# A helical minibinder for the DNA polymerase III beta subunit

Our target is the C-terminal domain of the DNA polymerase III beta subunit: MKDIVFQLGTPDANTFVRFAKAYIDQKSLRQVLTMAHGKIDGKMLYVQGADSHRAFKLALPLLSASVEHGEFLLSPPAGLFDKRSAYVEVTAGADATTYRSLNDSITLSIEKGNYPNLDGVWELKPANKASEKLETYFSPSLLASSLKAFDQKRPVKLTFTTDRAPVLITQGSAKAIVLPVRNPDKAAT

Our starting binder has 66 residues: MKKEDFIEILKEFMEENPENLLEAFIEALFMLDEYADDFDEDEKKEINEAIKDIANDIYEEMSKED

In silico complex, binder last:
């Protein structure tokens, strides 16, 4: 694979870091799921990640790219980029991801594998049941960390279908799902 | 392997893991990739649709059990 080079504004690069930190499990038995999936389509970067309980997808505007179309893996960095940098340059290679900002460069290895096509995850539509109200149970820590990835100065939309299906969380071009847990009163019986 | 037999294998697998259905969904996608040479592009599309339909059915049944 030839390296793909692109640039994101620093706020968008940091949005990716926050989502990767919350939604990607570094302990996954599937090594490729420790990475994020990236796709360039025109002037947009689409990034996805998932673990056993939640998934995310972002659409981020590109400042520049070496290609108009491409798919690749991204090894996510552990920390946010310095706000003093106007942009982050990303080199997506077959063996490594390099992030270059103002005076810093970080190179992270890529875990090889084919990233699964998560399109079906975003198309799940279990049939709604008519009810007077819908009550859904969540792990508080899982839900809290999932929400913290979003811009904290703007509201999110929560879309529910059933009490066991994932909640869809959306804010602008960012979306995620988070799995609920079983009703603890019924699990006890 | 025939598409219909593979879909049944996926259905049985996903039905065993209702509490971890997102993980099972993703694992079903890995299984399709492992057997990709057995199927043409139309068959792969149908299998992807079946995985989605199976997941929706399981979420609906889980809600009925409550």
């Amino acid at each position: 694979m030839k390296d793909i080079v692109f640039q994101l504004g620093t706020p968008d690069a940091n949005t990716f870091v926050r989502f990767a930190k919350a939604y990607i499990d570094q302990k996954s038995l599937r090594q490729v799921l420790t990475m994020a999936h990236g796709k360039i389509d025109g002037k947009m970067l689409y990034v996805q990640g998932a673990d056993s309980h939640r998934a995310f997808k972002l659409a981020l505007p590109l400042l520049s790219a070496s290609v108009e179309h491409g798919e690749f893996l991204l090894s996510p960095p552990a920390g946010l980029f310095d706000k003093r940098s106007a942009y982050v340059e990303v080199t997506a290679g077959a063996d490594a991801t390099t992030y270059r900002s103002l005076n810093d460069s970080i190179t992270l290895s890529i875990e090889k594998g084919n990233y699964p096509n998560l399109d079906g995850v975003w198309e799940l539509k279990p049939a709604n049941k008519a009810s007077e109200k819908l009550e859904t149970y969540f792990s508080p820590s899982l839900l809290a960390s999932s929400l913290k990835a979003f811009d904290q100065k703007r509201p999110v939309k929560l879309t529910f279908t059933t009490d066991r299906a994932p909640v869809l969380i959306t804010q602008g071009s960012a979306k995620a799902i988070v799995l609920p847990v079983r009703n603890p009163d019924k699990a006890a019986t | 392997m025939k598409k219909e037999d593979f879909i049944e294998i996926l259905k049985e697998f996903m039905e065993e893991n209702p509490e971890n259905l997102l993980e099972a969904f993703i694992e079903a996608l890995f299984m399709l990739d492992e057997y990709a040479d057995d199927f043409d592009e139309d068959e792969k599309k149908e299998i992807n649709e079946a995985i989605k339909d199976i997941a929706n059915d399981i979420y609906e049944e889980m809600s009925k059990e409550d």

Let's look at the site. The binder's second helix lies across a largely nonpolar target surface that includes Leu33, Pro116, Val121 and Leu179, with Arg30 at its edge. Its third helix follows the target loops around Pro126 and Arg164.

All the structures and binding outcomes we discuss come from computation, and none was measured. Each design adds mutations to the parent sequence, meaning the best one so far.

## The ends of the contact helices

We begin with Glu23Gly/Ser63Asp. Glu23 rests against target Ser52, and Ser63 hydrogen-bonds to target Thr162 and Asp163. In silico, affinity is on par with the parent sequence, which we keep. The glycine only grazes Ser52, and the aspartate touches Thr162 without those hydrogen bonds. Either the lost contacts matter little, or the changes offset each other.

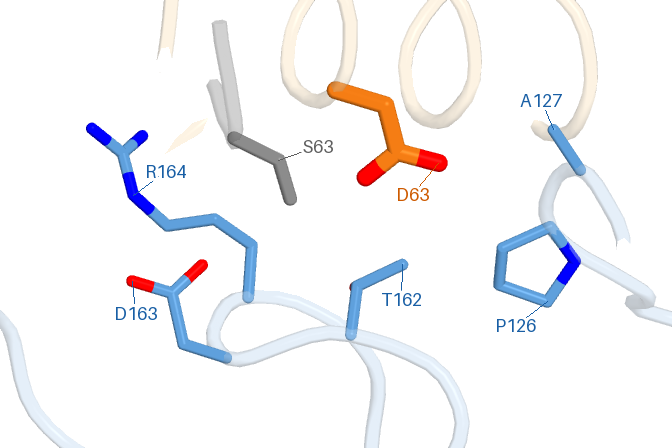
Ser63Asp beside target Thr162, Asp163 and Arg164, with the old side chain gray, the new one orange and target residues blue. Each close-up shows one of several predicted models, with close polar atoms joined by dashes; the text follows the consensus of the predictions, so the two can differ.

Next is Leu22Ile/Glu34Asp/Glu60Tyr. Leu22 nestles among target Ser52, His53, Arg54, Ile177 and Leu179. Glu34 pairs with target Arg30, and Glu60 lies on target Pro126 and Ala127, bonding to the latter's backbone. Together, the mutations hurt predicted binding. Isoleucine trades Ser52 and Ile177 for Val121, the shorter aspartate loses the salt bridge, and tyrosine keeps only the packing on Ala127. Any of these could contribute.

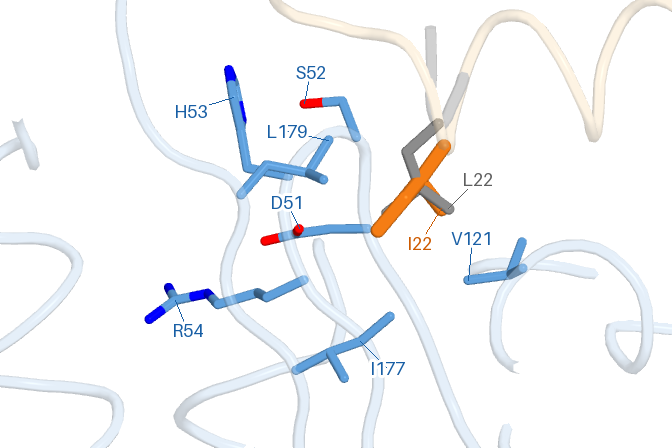
Leu22Ile among target His53, Arg54, Val121, Ile177 and Leu179.

## The loops around target Pro126 and Arg164

Consider Glu19Asn/Asp33Glu/Asn56Gly. Glu19 forms salt bridges with target Arg164 and Arg182, and Asp33 hydrogen-bonds to target Asn114. Asn56 lies along target Leu124 to Pro126, bonding to the backbone of Lys125. Judged against the parent sequence, predicted binding is diminished. Glu33 preserves its bond, but Asn19 offers Arg182 only a neutral hydrogen bond, and Gly56 makes just a backbone bond to Ala127. Lost charge pairing and lost packing are both plausible causes.

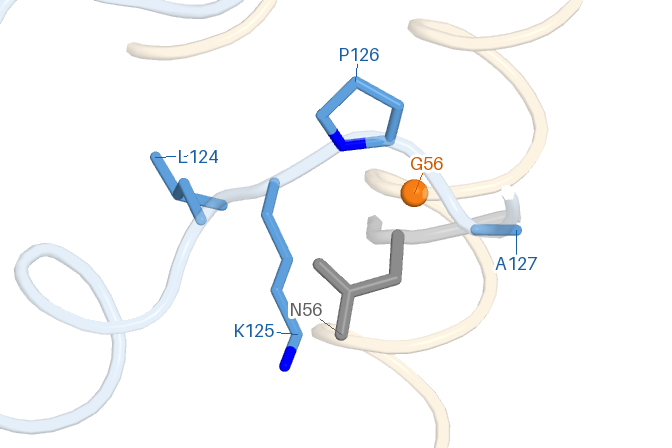
Asn56Gly beside target Leu124, Lys125, Pro126 and Ala127.

In Glu23Val/Asp66Pro, we change the contact with target Ser52 and the binder's terminal residue, which sits near the like-charged target Asp163 and bonds through its backbone to Lys186. The computed verdict is detrimental. Valine still touches Ser52, but proline finds no lasting partner, and binder Ser63 loses its hydrogen bonds. Loosening this end may cost more than removing the repulsion gains.

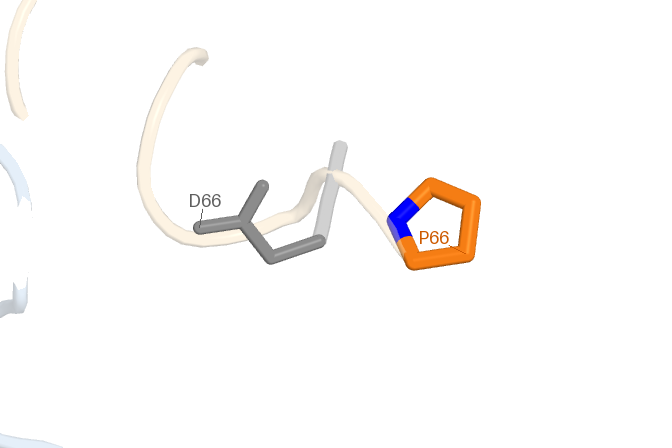
Asp66Pro, with the old binder laid onto the new pose and no target residue near enough to draw.

Now take Asn56His/Glu60Val/Met62Leu. Asn56 and Glu60 hold the target backbone on either side of Pro126, while Met62 leans on target Arg164. Modelled affinity declines relative to the parent sequence. No reliable binding pose emerges, so contacts cannot tell us why.

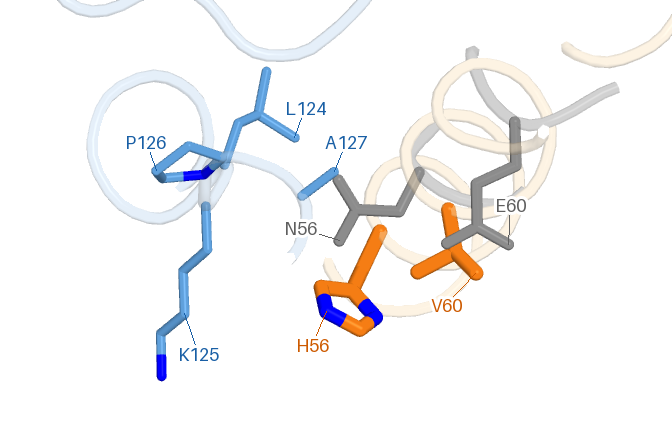
Asn56His and Glu60Val alongside target Leu124 through Ala127.

Leu29Thr/Asn56Tyr/Met62Tyr changes two of those positions again, plus a leucine that rests on target Pro116. This combination hurts predicted binding severely. The placement is again uncertain. A ring may be too bulky where Asn56 meets the loop, but that is only an inference.

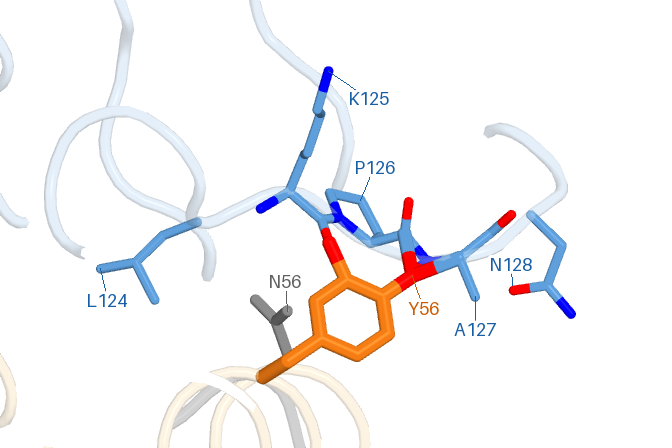
Asn56Tyr alongside target Leu124 through Asn128.

We come to Leu29Asn/Tyr59Ile/Asp66Asn. Leu29 touches target Pro116, Tyr59 spans target Pro126 and Arg164 to Pro166, and Asp66 faces target Asp163. Compared with the parent sequence, predicted binding is greatly improved, and we carry all three mutations forward.

Asn29 keeps Pro116 and adds a hydrogen bond to the backbone of target Asn117. The smaller Ile59 fits against Pro126 and Ala165. Asn66 replaces a like-charge encounter with a hydrogen bond to Asp163. Neutral amides can donate hydrogen bonds, which seems to suit both spots, though we cannot divide the credit.

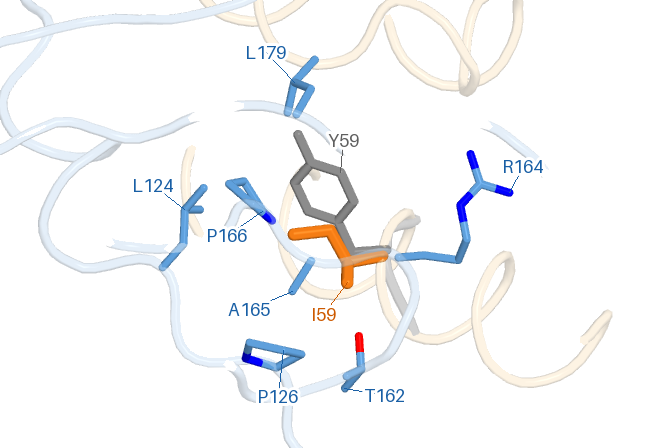
Tyr59Ile among target Pro126, Arg164, Ala165 and Pro166.

## The patch around target Arg30 and Pro116

Our next design is Phe30Gly/Asn66Val. Phe30 covers target Arg30, Val32, Leu33 and Pro116, and Asn66 bonds to target Asp163 and Lys186. The computed effect is strongly detrimental. Glycine leaves the patch uncovered, and valine merely touches Lys186. Losing the aromatic ring probably matters, although the terminal hydrogen bonds disappear too.

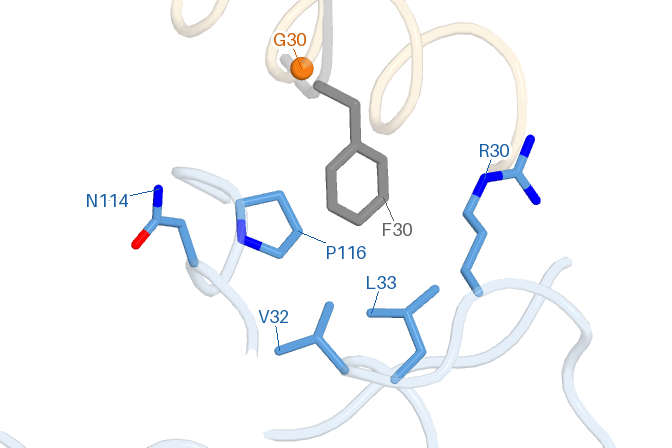
Phe30Gly facing target Arg30, Val32, Leu33 and Pro116.

With Ile26Leu/Ala55Met, we replace an isoleucine lying on target Leu33 and Pro116, and an alanine that just brushes target Leu124. In silico, affinity is about level with the parent sequence, which stays. Methionine reaches Leu124, but leucine gives up Leu33, and binder Asn29 loses target Asn117. Gains and losses may cancel.

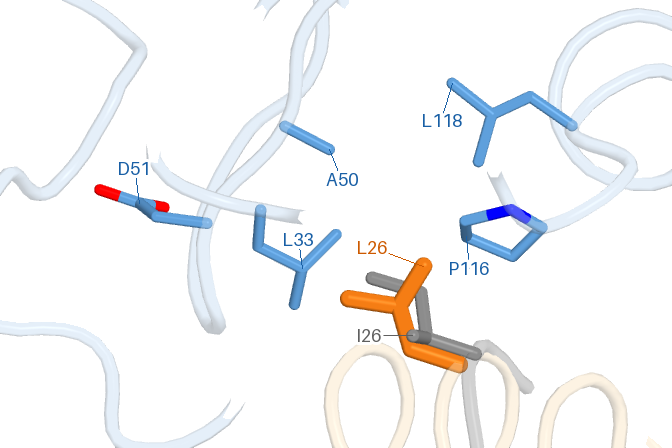
Ile26Leu near target Leu33, Pro116 and Leu118.

Then comes Glu27Lys/Glu60Asp/Glu65Asp. Glu27 forms a salt bridge with target Arg30, Glu60 holds the Pro126 loop, and Glu65 skims target Lys186. Predicted binding suffers badly. Asp60 actually adds a backbone bond to target Asn128, while Asp65 has no stable contact. The likeliest culprit is Lys27, which puts positive charge beside Arg30, and neighboring binder Phe30 also loses target Leu33.

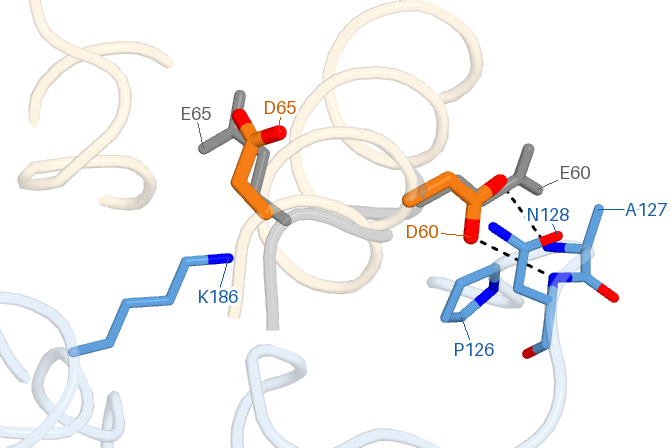
Glu60Asp and Glu65Asp, with target Pro126, Ala127, Asn128 and Lys186.

Phe30Glu/Asn56Leu/Glu60His replaces the ring on the target's Val32 patch and both residues that bond to the backbone around target Pro126. Against the parent sequence, modelled binding is sharply diminished. We have no trustworthy pose to inspect, but a charge on a nonpolar patch and a leucine side chain that cannot hydrogen-bond are reasonable suspects.

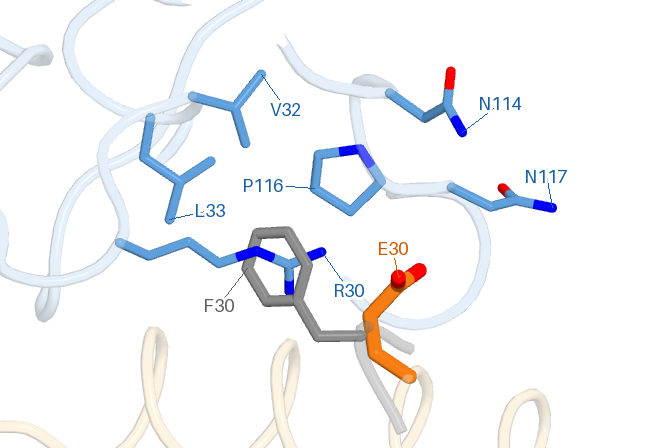
Phe30Glu near target Arg30, Val32, Leu33 and Pro116.

In Glu27Phe/Ala55Lys/Glu65Pro, the old residues supply the salt bridge to target Arg30 and faint contacts with target Leu124 and Lys186. The prediction is heavily detrimental, and the binder cannot be placed with confidence. Phenylalanine cannot form that salt bridge, and proline may disturb the helix end, but the cause remains open.

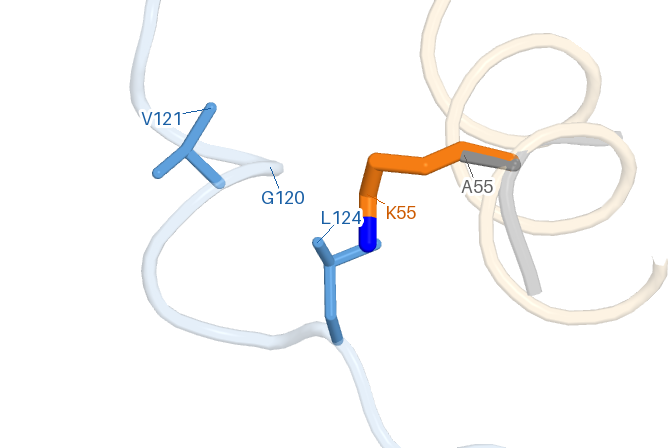
Ala55Lys near target Gly120, Val121 and Leu124, with the variant laid onto the earlier design's pose.

Now consider Glu19Tyr/Phe30Trp/Ser63Trp. Glu19 pairs with target Arg164 and Arg182, Phe30 covers the Val32 patch, and Ser63 bonds to target Thr162. Computed affinity falls far below that of the parent sequence. Trp30 keeps the patch and bonds to the backbone of target Asn114, but binder Asp33 loses that residue. Tyr19 packs on target Val181 and Arg182 without salt bridges, and Trp63 hardly engages. The added bulk apparently fails to repay the lost polar contacts.

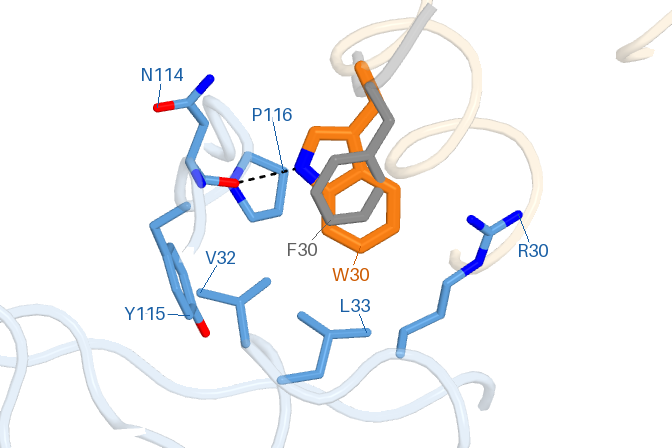
Phe30Trp among target Arg30, Val32, Leu33, Asn114 and Pro116.

## Along the third helix and across to the second

Next we have Glu60Val/Glu65Ser. Glu60 packs on target Pro126 and bonds to the backbone of Ala127, while Glu65 barely reaches target Lys186. The pair helps predicted binding and becomes our parent sequence.

Valine retains the packing without the hydrogen bond, and serine remains peripheral. Nearby, binder Ile59 gains target Arg164, and Asn66 bonds to the backbone of target Asn183, so the helix may settle more favorably. Glu60Val also appeared in a weaker design, which suggests that its companions there, Asn56His or Met62Leu, were the trouble.

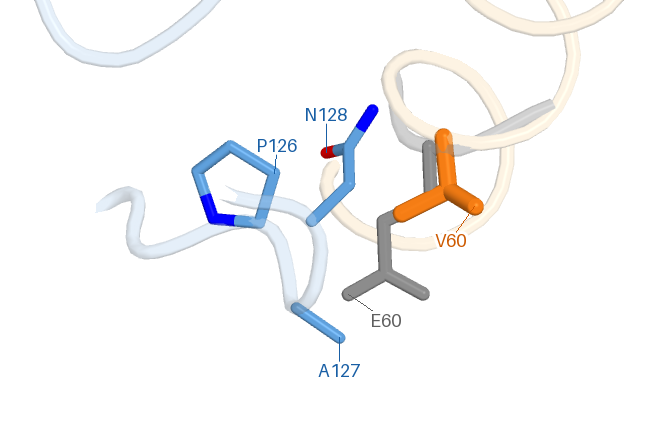
Glu60Val beside target Pro126, Ala127 and Asn128.

Phe25Leu/Glu34Thr changes a ring lying on target Gly120 and Val121, and a glutamate that by now has no persistent target contact. Relative to the parent sequence, predicted binding is much diminished. Leucine keeps only Val121, threonine finds no partner, and several contacts toward the binder's C-terminus vanish. Glycine leaves a flat surface that a ring covers well, so Phe25 is probably the greater loss.

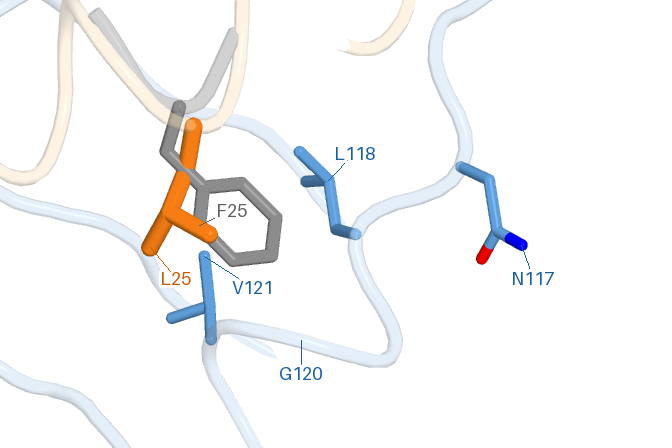
Phe25Leu near target Leu118, Gly120 and Val121.

We turn to Leu21Pro/Asp33Asn/Ser63Asp. Leu21 and Asp33 only graze target Leu179 and Asn114, respectively, while Ser63 now bonds to target Asp163. The computed verdict is beneficial, and we keep all three mutations.

Proline, often comfortable at the start of a helix, packs on Leu179. Asn33 bonds to the backbone of Asn114. Asp63 bonds to target Thr162 and the backbone of Asp163 and Arg164, where amide groups can welcome a carboxylate. Ser63Asp brought no predicted gain alongside Glu23Gly, so its value may depend on context.

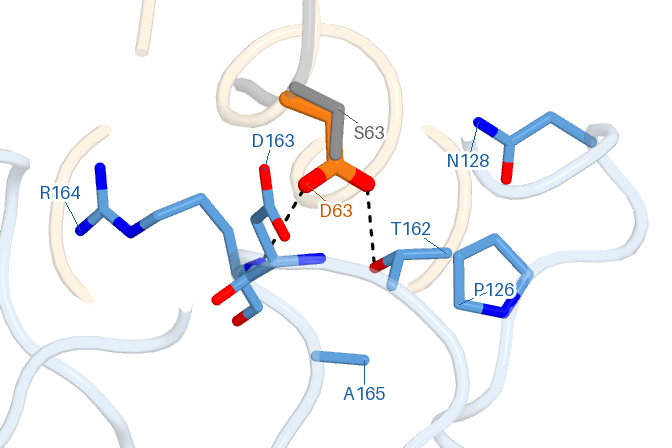
Ser63Asp beside target Thr162, Asp163, Arg164 and Ala165.

## What this target wants

That design is our best overall, with a confidently modelled interface and predicted binding far better than at the start: MKKEDFIEILKEFMEENPENPLEAFIEANFMLNEYADDFDEDEKKEINEAIKDIANDIIVEMDKSN

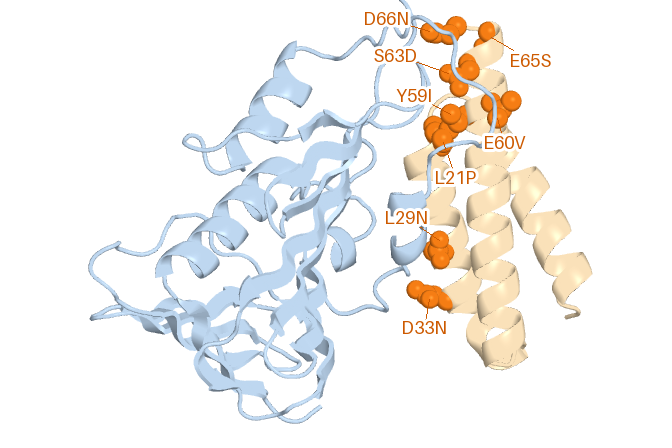
The whole final complex, with the target pale blue, the binder pale orange and side chains that differ from the start as orange spheres.

Remembering that mutations were always tested in groups, we can say what the predictions favor. On the second helix, they favor a nonpolar core: Leu22 against target His53, Ile177 and Leu179, Phe25 over target Gly120 and Val121, and Phe30 on target Val32, Leu33 and Pro116. Around it, they favor Pro21, an acid at position 27 for target Arg30, and asparagines at 29 and 33 for the target backbone.

On the third helix, they favor Asn56 bonding along the Pro126 loop, with compact nonpolar residues at 59 and 60. Toward the end, they favor Asp63 against the target's Thr162 loop and a neutral asparagine at 66.

The predictions argue against placing positive charge beside target Arg30, shrinking either phenylalanine, or adding large rings at the polar edges. Every design that replaces Glu19, Phe30 or Asn56 is predicted to bind more weakly, so those residues are best left in place.